Scientist: The binder covers a patch of two helices and their adjoining loops on the UPF0235 protein KC474_07105, from unclassified Cyanobacteriota.

The target sequence, possibly one domain of the protein, is MIVVRSYKTGALLPVKVVPNSSQSCIDVPEAGDTALRVRVQAVPDKGQANTAVCRLLASVLAVPKQSVVVHRGQTSRQKQIWVSTLTPAQVLEALHAAIGGEGRLVLG

The starting 64-residue minibinder is SRKEYQLRLALIVMKRDPKEGIERFKKAFKKQKSKEAVIRFLRRIAREHSNYRKAVEKAIKIVQ

A model of the two together, with the target as the first chain:
């Protein structure tokens, strides 16, 4: 269960980064997932993966690039991503719209 | 804004399911008072995110 929580003006989204992928995309959540898997083409170290993850999520949510930042886990594949301009409900609705599925993402 | 959010949501849906996305966009657009503001928003999205260019083109045709 992937829990999206309120934080300041926006929402915290738990993400697991899969670097060195052949494509940049978000995965359809699977049963038991606690983080959204985000695949990026960038290499696994340095700030390149963080930049790619934030850019991809900003594109998926159609929000400005600067409104999506790594809140926690700058050096970990398991990250908390802050989306400063959307509520948790809006993040969930936008992710469901992008994926076309139900029930794997919930409010915290 | 909430009105801008519904336009944004329609564009996201349009990339996956054009028919549903267009229906959502028409509903959201009917609530807008300024055609020019909607076009500026759409062009901003396409500038910021190149993968929305096709969806924005469809949406502009609806506005015009």
């Amino acid at each position: 269960m992937i829990v999206v929580r309120s934080y300041k003006t926006g929402a915290l989204l738990p993400v697991k980064v899969v670097p060195n992928s052949s494509q940049s995309c978000i995965d359809v959540p699977e049963a038991g997932d606690t983080a959204l898997r985000v695949r990026v083409q960038a290499v696994p170290d340095k700030g390149q993966a963080n930049t790619a993850v934030c850019r991809l999520l900003a594109s998926v949510l159609a929000v400005p690039k600067q409104s999506v930042v790594v809140h926690r886990g700058q050096t970990s594949r398991q990250k908390q991503i802050w989306v400063s301009t959307l509520t948790p409900a809006q993040v969930l609705e936008a992710l469901h719209a992008a994926i076309g599925g139900e029930g794997r993402l919930v409010l915290g | 804004s909430r009105k801008e959010y519904q336009l944004r949501l329609a564009l996201i849906v349009m990339k996956r399911d054009p028919k549903e996305g267009i229906e959502r966009f028409k509903k959201a657009f009917k609530k807008q008072k300024s055609k020019e503001a909607v076009i500026r928003f759409l062009r901003r999205i396409a500038r910021e995110h190149s993968n929305y260019r096709k969806a924005v083109e469809k949406a502009i045709k609806i506005v015009q």

What does that surface offer?

Colleague: One stretch of the target runs from A58 to P64, the other from L86 to G100. Both mix small alanines with larger hydrophobic and polar residues. All structures and binding outcomes here are predictions from modelling, not measurements. Each trial mutates the binder and is compared with the baseline, the best design so far.

Scientist: The first trial is Y5→Q + R8→F + H49→L. Y5 rests on target L86, Q90 and E93, hydrogen-bonding to the last two. R8 bonds to the backbone of target A62, and H49 to that of V63. Could these mutations cost the binder some grip?

Colleague: Yes, the predicted grip loosens greatly, and no reliable pose emerges. Neither phenylalanine nor leucine can donate those backbone bonds, but the blame can't be assigned to one mutation.

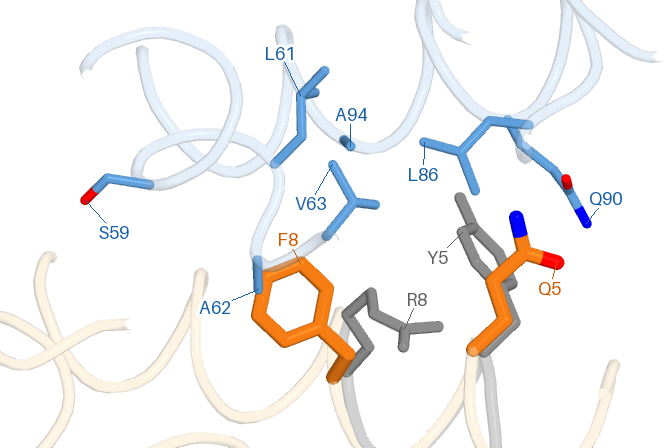
Y5→Q and R8→F overlaid on the earlier pose near target A62, L86 and Q90, with old side chains gray, new ones orange and target residues blue. In every panel, a dashed line is a polar contact in that particular model; the discussion ignores those that don't recur across predictions.

Scientist: Evaluate R16→A + E48→R + Y52→A. R16 bonds to the backbone of target A97, E48 grazes target P64, and Y52 bonds to the backbone of target S59 and V60.

Colleague: Predicted affinity drops sharply, with no dependable pose. The alanines remove hydrogen-bonding groups on both sides of the patch, though the charge reversal could contribute too.

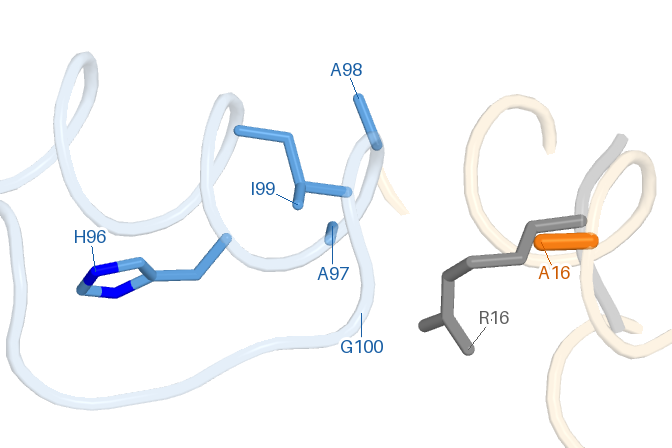
R16→A overlaid on the earlier pose near target A97 and G100.

Scientist: R8, in the first helix, lies against target A62 and V63 while bonding to the A62 backbone. Does R8→E improve binding?

Colleague: No, predicted binding declines steeply and the pose is uncertain. A backbone carbonyl needs a hydrogen-bond donor, so glutamate probably cannot stand in for arginine.

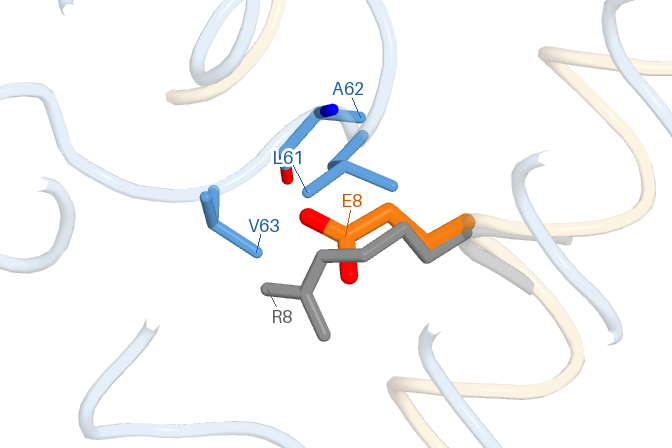
R8→E overlaid on the earlier pose near target A62 and V63.

Scientist: Would Y5→R + H49→N + Y52→F make a stronger or weaker candidate? Y5 covers target L86 and Q90, while H49 and Y52 both touch target S59 and A62.

Colleague: Much weaker, the prediction suggests. With no trustworthy pose and three mutations at once, the cause stays open.

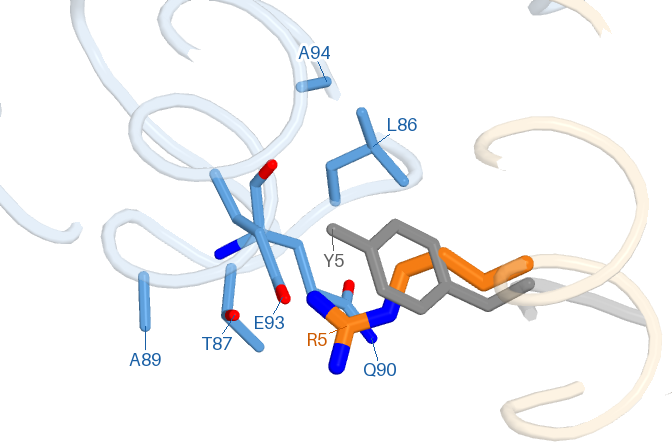
Y5→R overlaid on the earlier pose near target L86, Q90 and E93.

Scientist: Y52, in the fourth helix, leans on target A62 and bonds to the S59 and V60 backbone. True or false: Y52→S would favor binding.

Colleague: False; it is predicted to disfavor binding heavily. Serine makes no lasting contact with the target. It keeps a hydroxyl, but is probably too short to span the gap the ring fills.

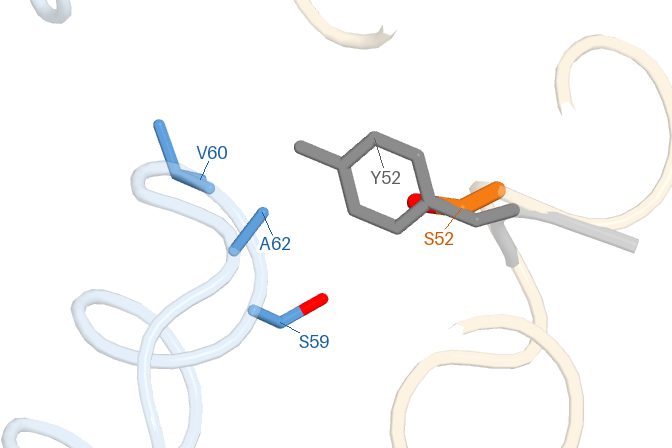
Y52→S with target S59, V60 and A62.

Scientist: Does Y52→E, replacing that same ring on target A62, improve or worsen binding?

Colleague: It worsens predicted binding. The binder adopts a different pose, with E52 near the like-charged target E93. Losing the ring may unseat it, and the new arrangement looks electrostatically unfavorable.

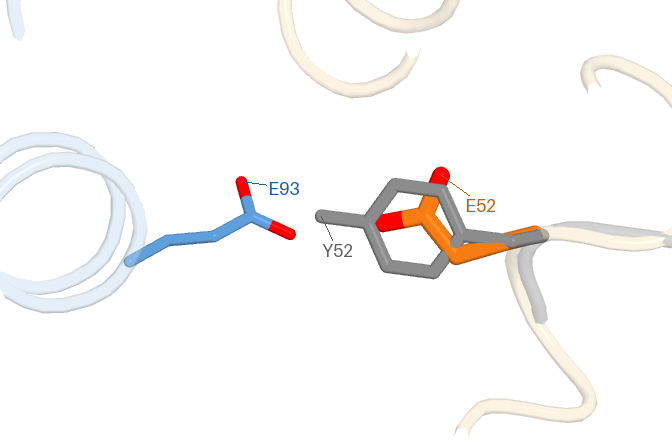
Y52→E near target E93, with the old binder overlaid on the new pose.

Scientist: H49 sits in a loop, touching target A58, S59 and A62 and bonding to the V63 backbone. Could H49→L alone weaken the grip?

Colleague: Yes, the modelled grip loosens. Leucine touches target A62 and V63, but gives up A58, S59 and the hydrogen bond. Binder R16 also leaves target G100. Leucine's shape may fit this spot poorly.

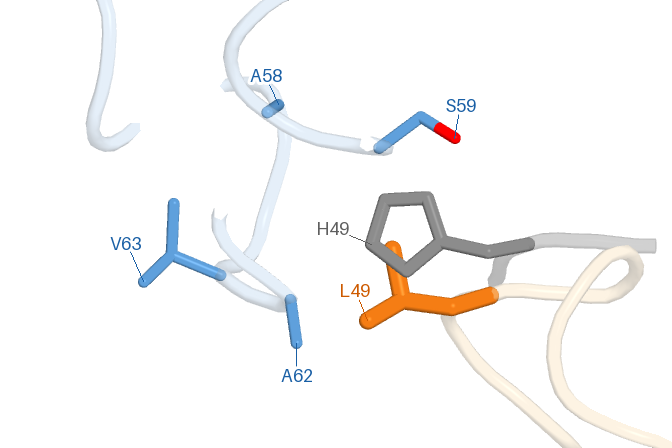
H49→L with target A58, S59, A62 and V63.

Scientist: Evaluate I12→Q. I12, in the first helix, nestles among target L61, A62, A94, A97 and A98.

Colleague: Computed affinity falls a long way, and the pose is unreliable. Those residues form a hydrophobic hollow between the two stretches, where a buried amide would probably lack hydrogen-bond partners.

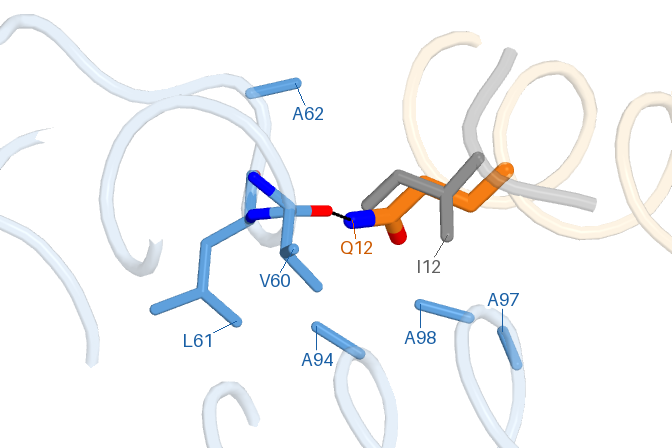
I12→Q with target L61, A62, A94, A97 and A98.

Scientist: Does Y5→K + R8→F + H49→Q improve on the baseline? The old residues bond to target Q90, A62 and V63, respectively.

Colleague: No, predicted binding declines severely, without a credible pose. The ring at position 5 and the donor at position 8 both disappear, but their effects can't be separated from the loop mutation's.

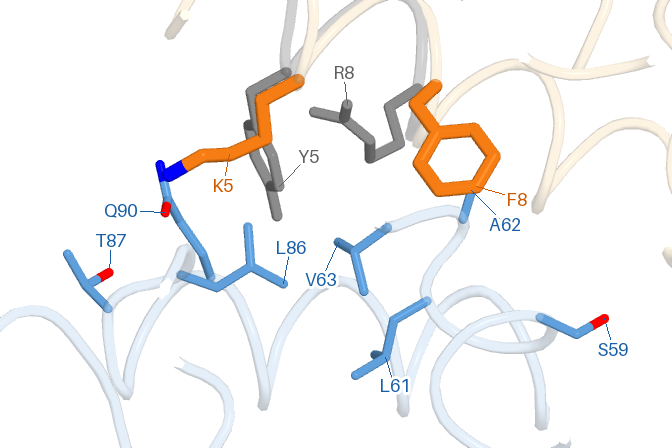
Y5→K and R8→F overlaid on the earlier pose near target A62, L86 and Q90.

Scientist: L9 lies against target E93 and A94. Would L9→N be stronger or weaker?

Colleague: Far weaker in the prediction, with no clear placement. Asparagine is shorter and polar, so it probably covers this helix face less well.

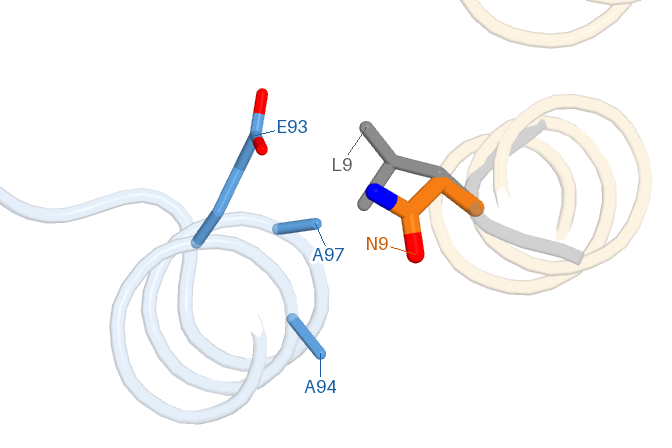
L9→N overlaid on the earlier pose near target E93, A94 and A97.

Scientist: True or false: H49→V would favor binding, replacing the histidine that touches target A58, S59 and A62 and bonds to V63.

Colleague: True, as predicted, and it becomes the baseline. Valine touches target A62 and V63. Binder Y52 now presses on target S59 but drops its bond to V60, and binder Y5 drops its bond to target E93. Valine may fit because it is more compact than leucine, but they touch the same residues, so the contacts don't explain the gain.

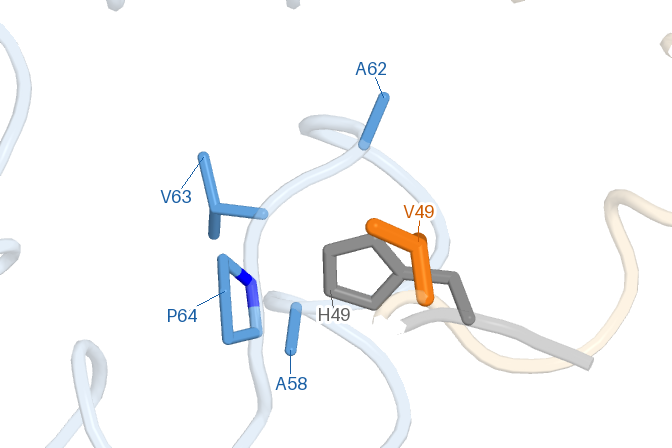
H49→V near target A62 and V63, with the old binder overlaid on the new pose.

Scientist: On this baseline, L9 still touches target E93 and A94. Does L9→A improve or worsen binding?

Colleague: It worsens predicted binding greatly. Alanine reaches only target E93, binder Y5 loses its bond to target Q90, and binder R16 leaves target G100. Together with the asparagine result, this suggests that leucine's nonpolar bulk helps seat the whole helix.

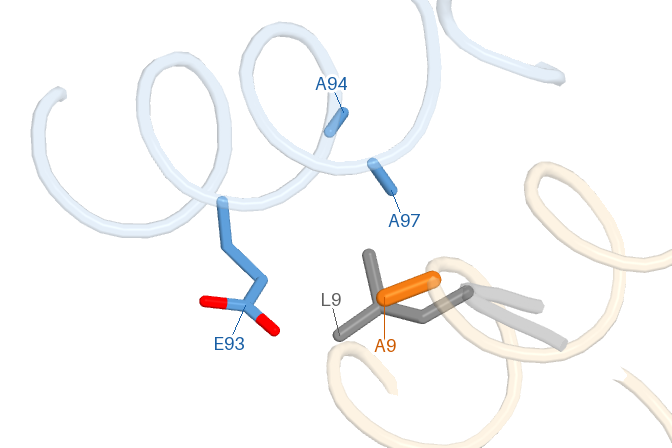
L9→A with target E93, A94 and A97.

Scientist: R16 bonds to the backbone of target A97 and touches A98 and G100. Could R16→E cost some grip?

Colleague: Yes, the predicted grip slackens greatly. Glutamate only brushes target A97 and A98, and the pose shifts. Binder L9 and I12 leave target A94, and binder V13 leaves target A97. The end of this target helix exposes carbonyls, which likely suit a positive donor and repel an acid.

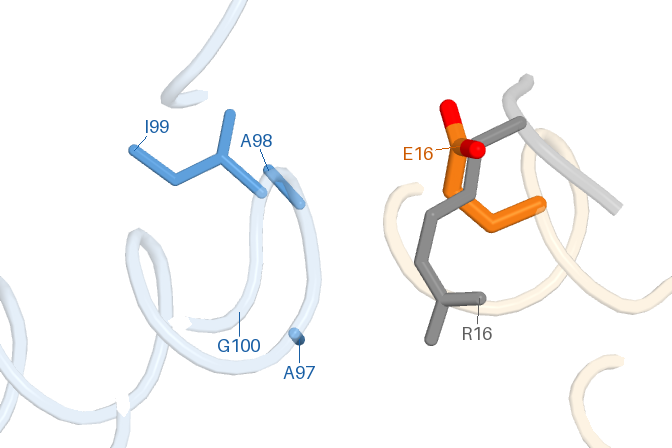
R16→E with target A97, A98 and G100.

Scientist: Evaluate R2→E + Y5→F + Y52→F. R2 has no lasting contact. Y5 touches target Q90 and E93, bonding to the Q90 backbone. Y52 touches target S59 and A62, bonding to the S59 backbone.

Colleague: Predicted affinity increases, and all three mutations enter the baseline. F5 covers target L86, Q90 and E93, while F52 stays on target A62. E2 lies near target E93 despite their like charges. The rings seem to matter more than their hydroxyls, though no single mutation can take the credit.

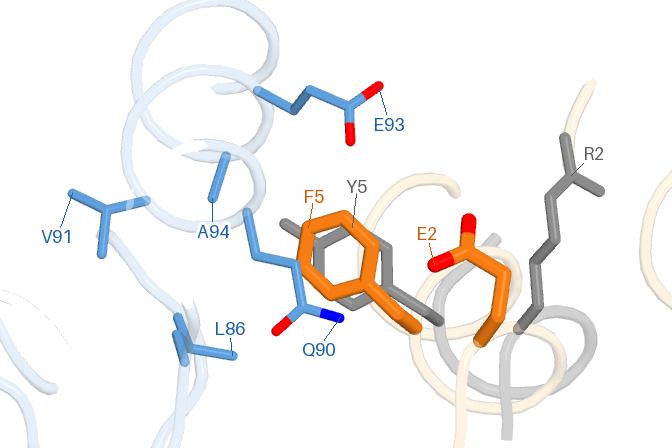
Y5→F and R2→E with target L86, Q90 and E93.

Scientist: Does F5→S + R8→M + R16→Y improve binding? F5 covers target L86, Q90 and E93, while the arginines bond to the backbone of target A62 and A97.

Colleague: No, computed binding declines sharply, leaving no convincing pose. A ring and both arginines go together, and any of those losses could be responsible.

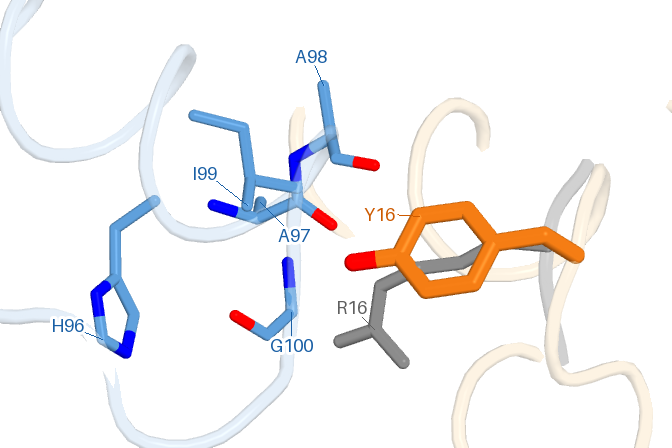
R16→Y overlaid on the earlier pose near target A97 and G100.

Scientist: Would R8→K + R16→I + E48→L be stronger or weaker? R8 bonds to target A62, R16 bonds to target A97 and touches G100, and E48 rests on target P64.

Colleague: Much weaker, by prediction. K8 keeps the A62 bond and L48 stays on P64, but I16 only touches target A98. Binder I12 leaves target L61, and binder V13 leaves target A97. The lost bond at position 16 is a plausible cause, though it isn't isolated here.

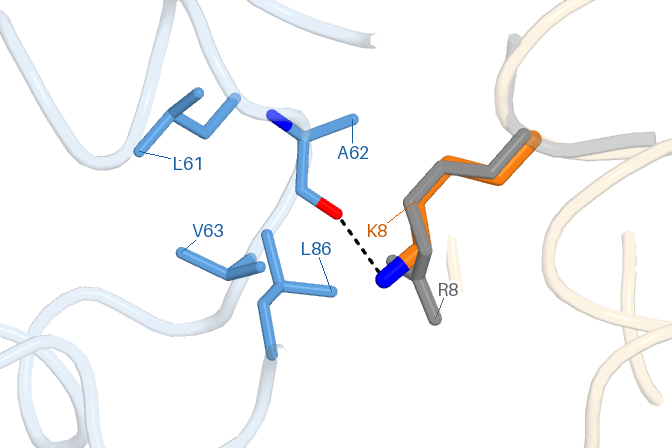
R8→K with target L61, A62 and V63.

Scientist: True or false: F5→H, changing the ring on target L86, Q90 and E93, would favor binding.

Colleague: False; it is expected to disfavor binding strongly, and the pose is doubtful. Histidine is smaller and more polar, so this site probably needs a larger, more hydrophobic ring.

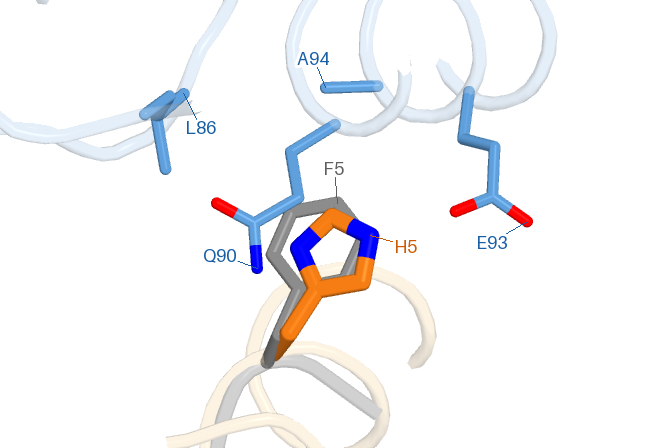
F5→H overlaid on the earlier pose near target L86, Q90 and E93.

Scientist: V49 touches target A62 and V63. Does V49→H improve or worsen binding?

Colleague: It improves predicted binding and is kept. Histidine regains target A58, S59 and the V63 backbone bond. Binder E2 now bonds to target Q90, and binder R8 and R16 add contacts with target V63 and A98, while binder L9, I12 and V13 each give up some packing. Valine beats histidine before the mutations at positions 2, 5 and 52, so the preference apparently depends on the rest of the binder.

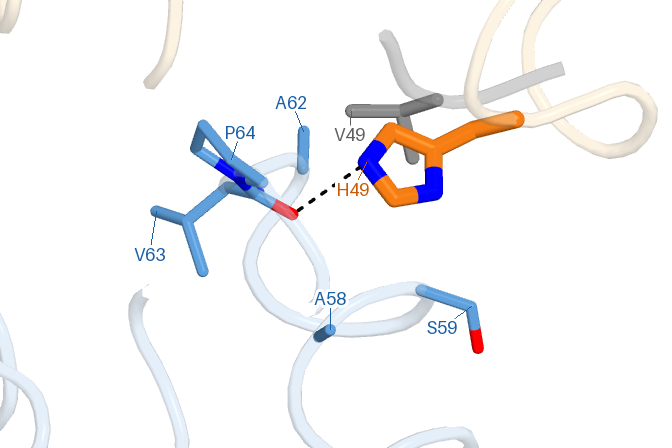
V49→H with target A58, S59, A62 and V63.

Scientist: Which design comes out best overall?

Colleague: This last one, which differs from the start by R2→E + Y5→F + Y52→F. It is predicted to bind far better, and its interface is modelled with confidence.

Its sequence is SEKEFQLRLALIVMKRDPKEGIERFKKAFKKQKSKEAVIRFLRRIAREHSNFRKAVEKAIKIVQ

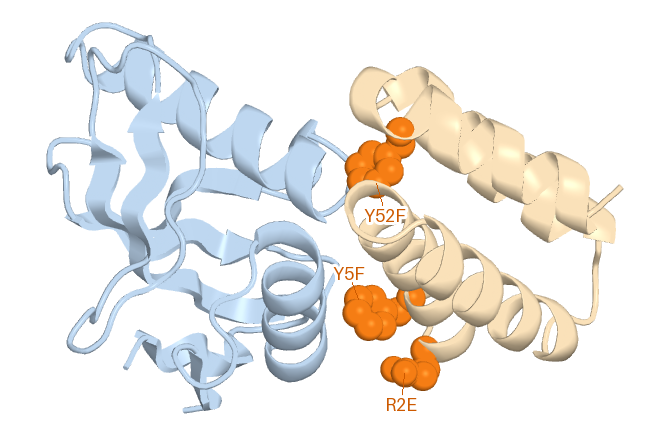
The final complex, with the target pale blue, the binder pale orange and side chains that differ from the start as orange spheres.

Scientist: So what does this target want from a binder?

Colleague: The predictions favor a hydrophobic center flanked by donors to the target's backbone. Binder I12 fills the hollow around target L61, A94, A97 and A98, with binder L9 alongside on target E93. Large rings suit position 5, over target L86 and Q90, and position 52, over target A62. Phenylalanine serves at both in the best design, accompanied by E2.

Arginines at positions 8 and 16 reach the backbone of target A62 and A97. Position 49 depends on context, with histidine favored alongside the phenylalanines. The predictions argue against acids at 8, 16 or 52, polar replacements at 9 or 12, shrinking 9 or 52, histidine at 5 and leucine at 49.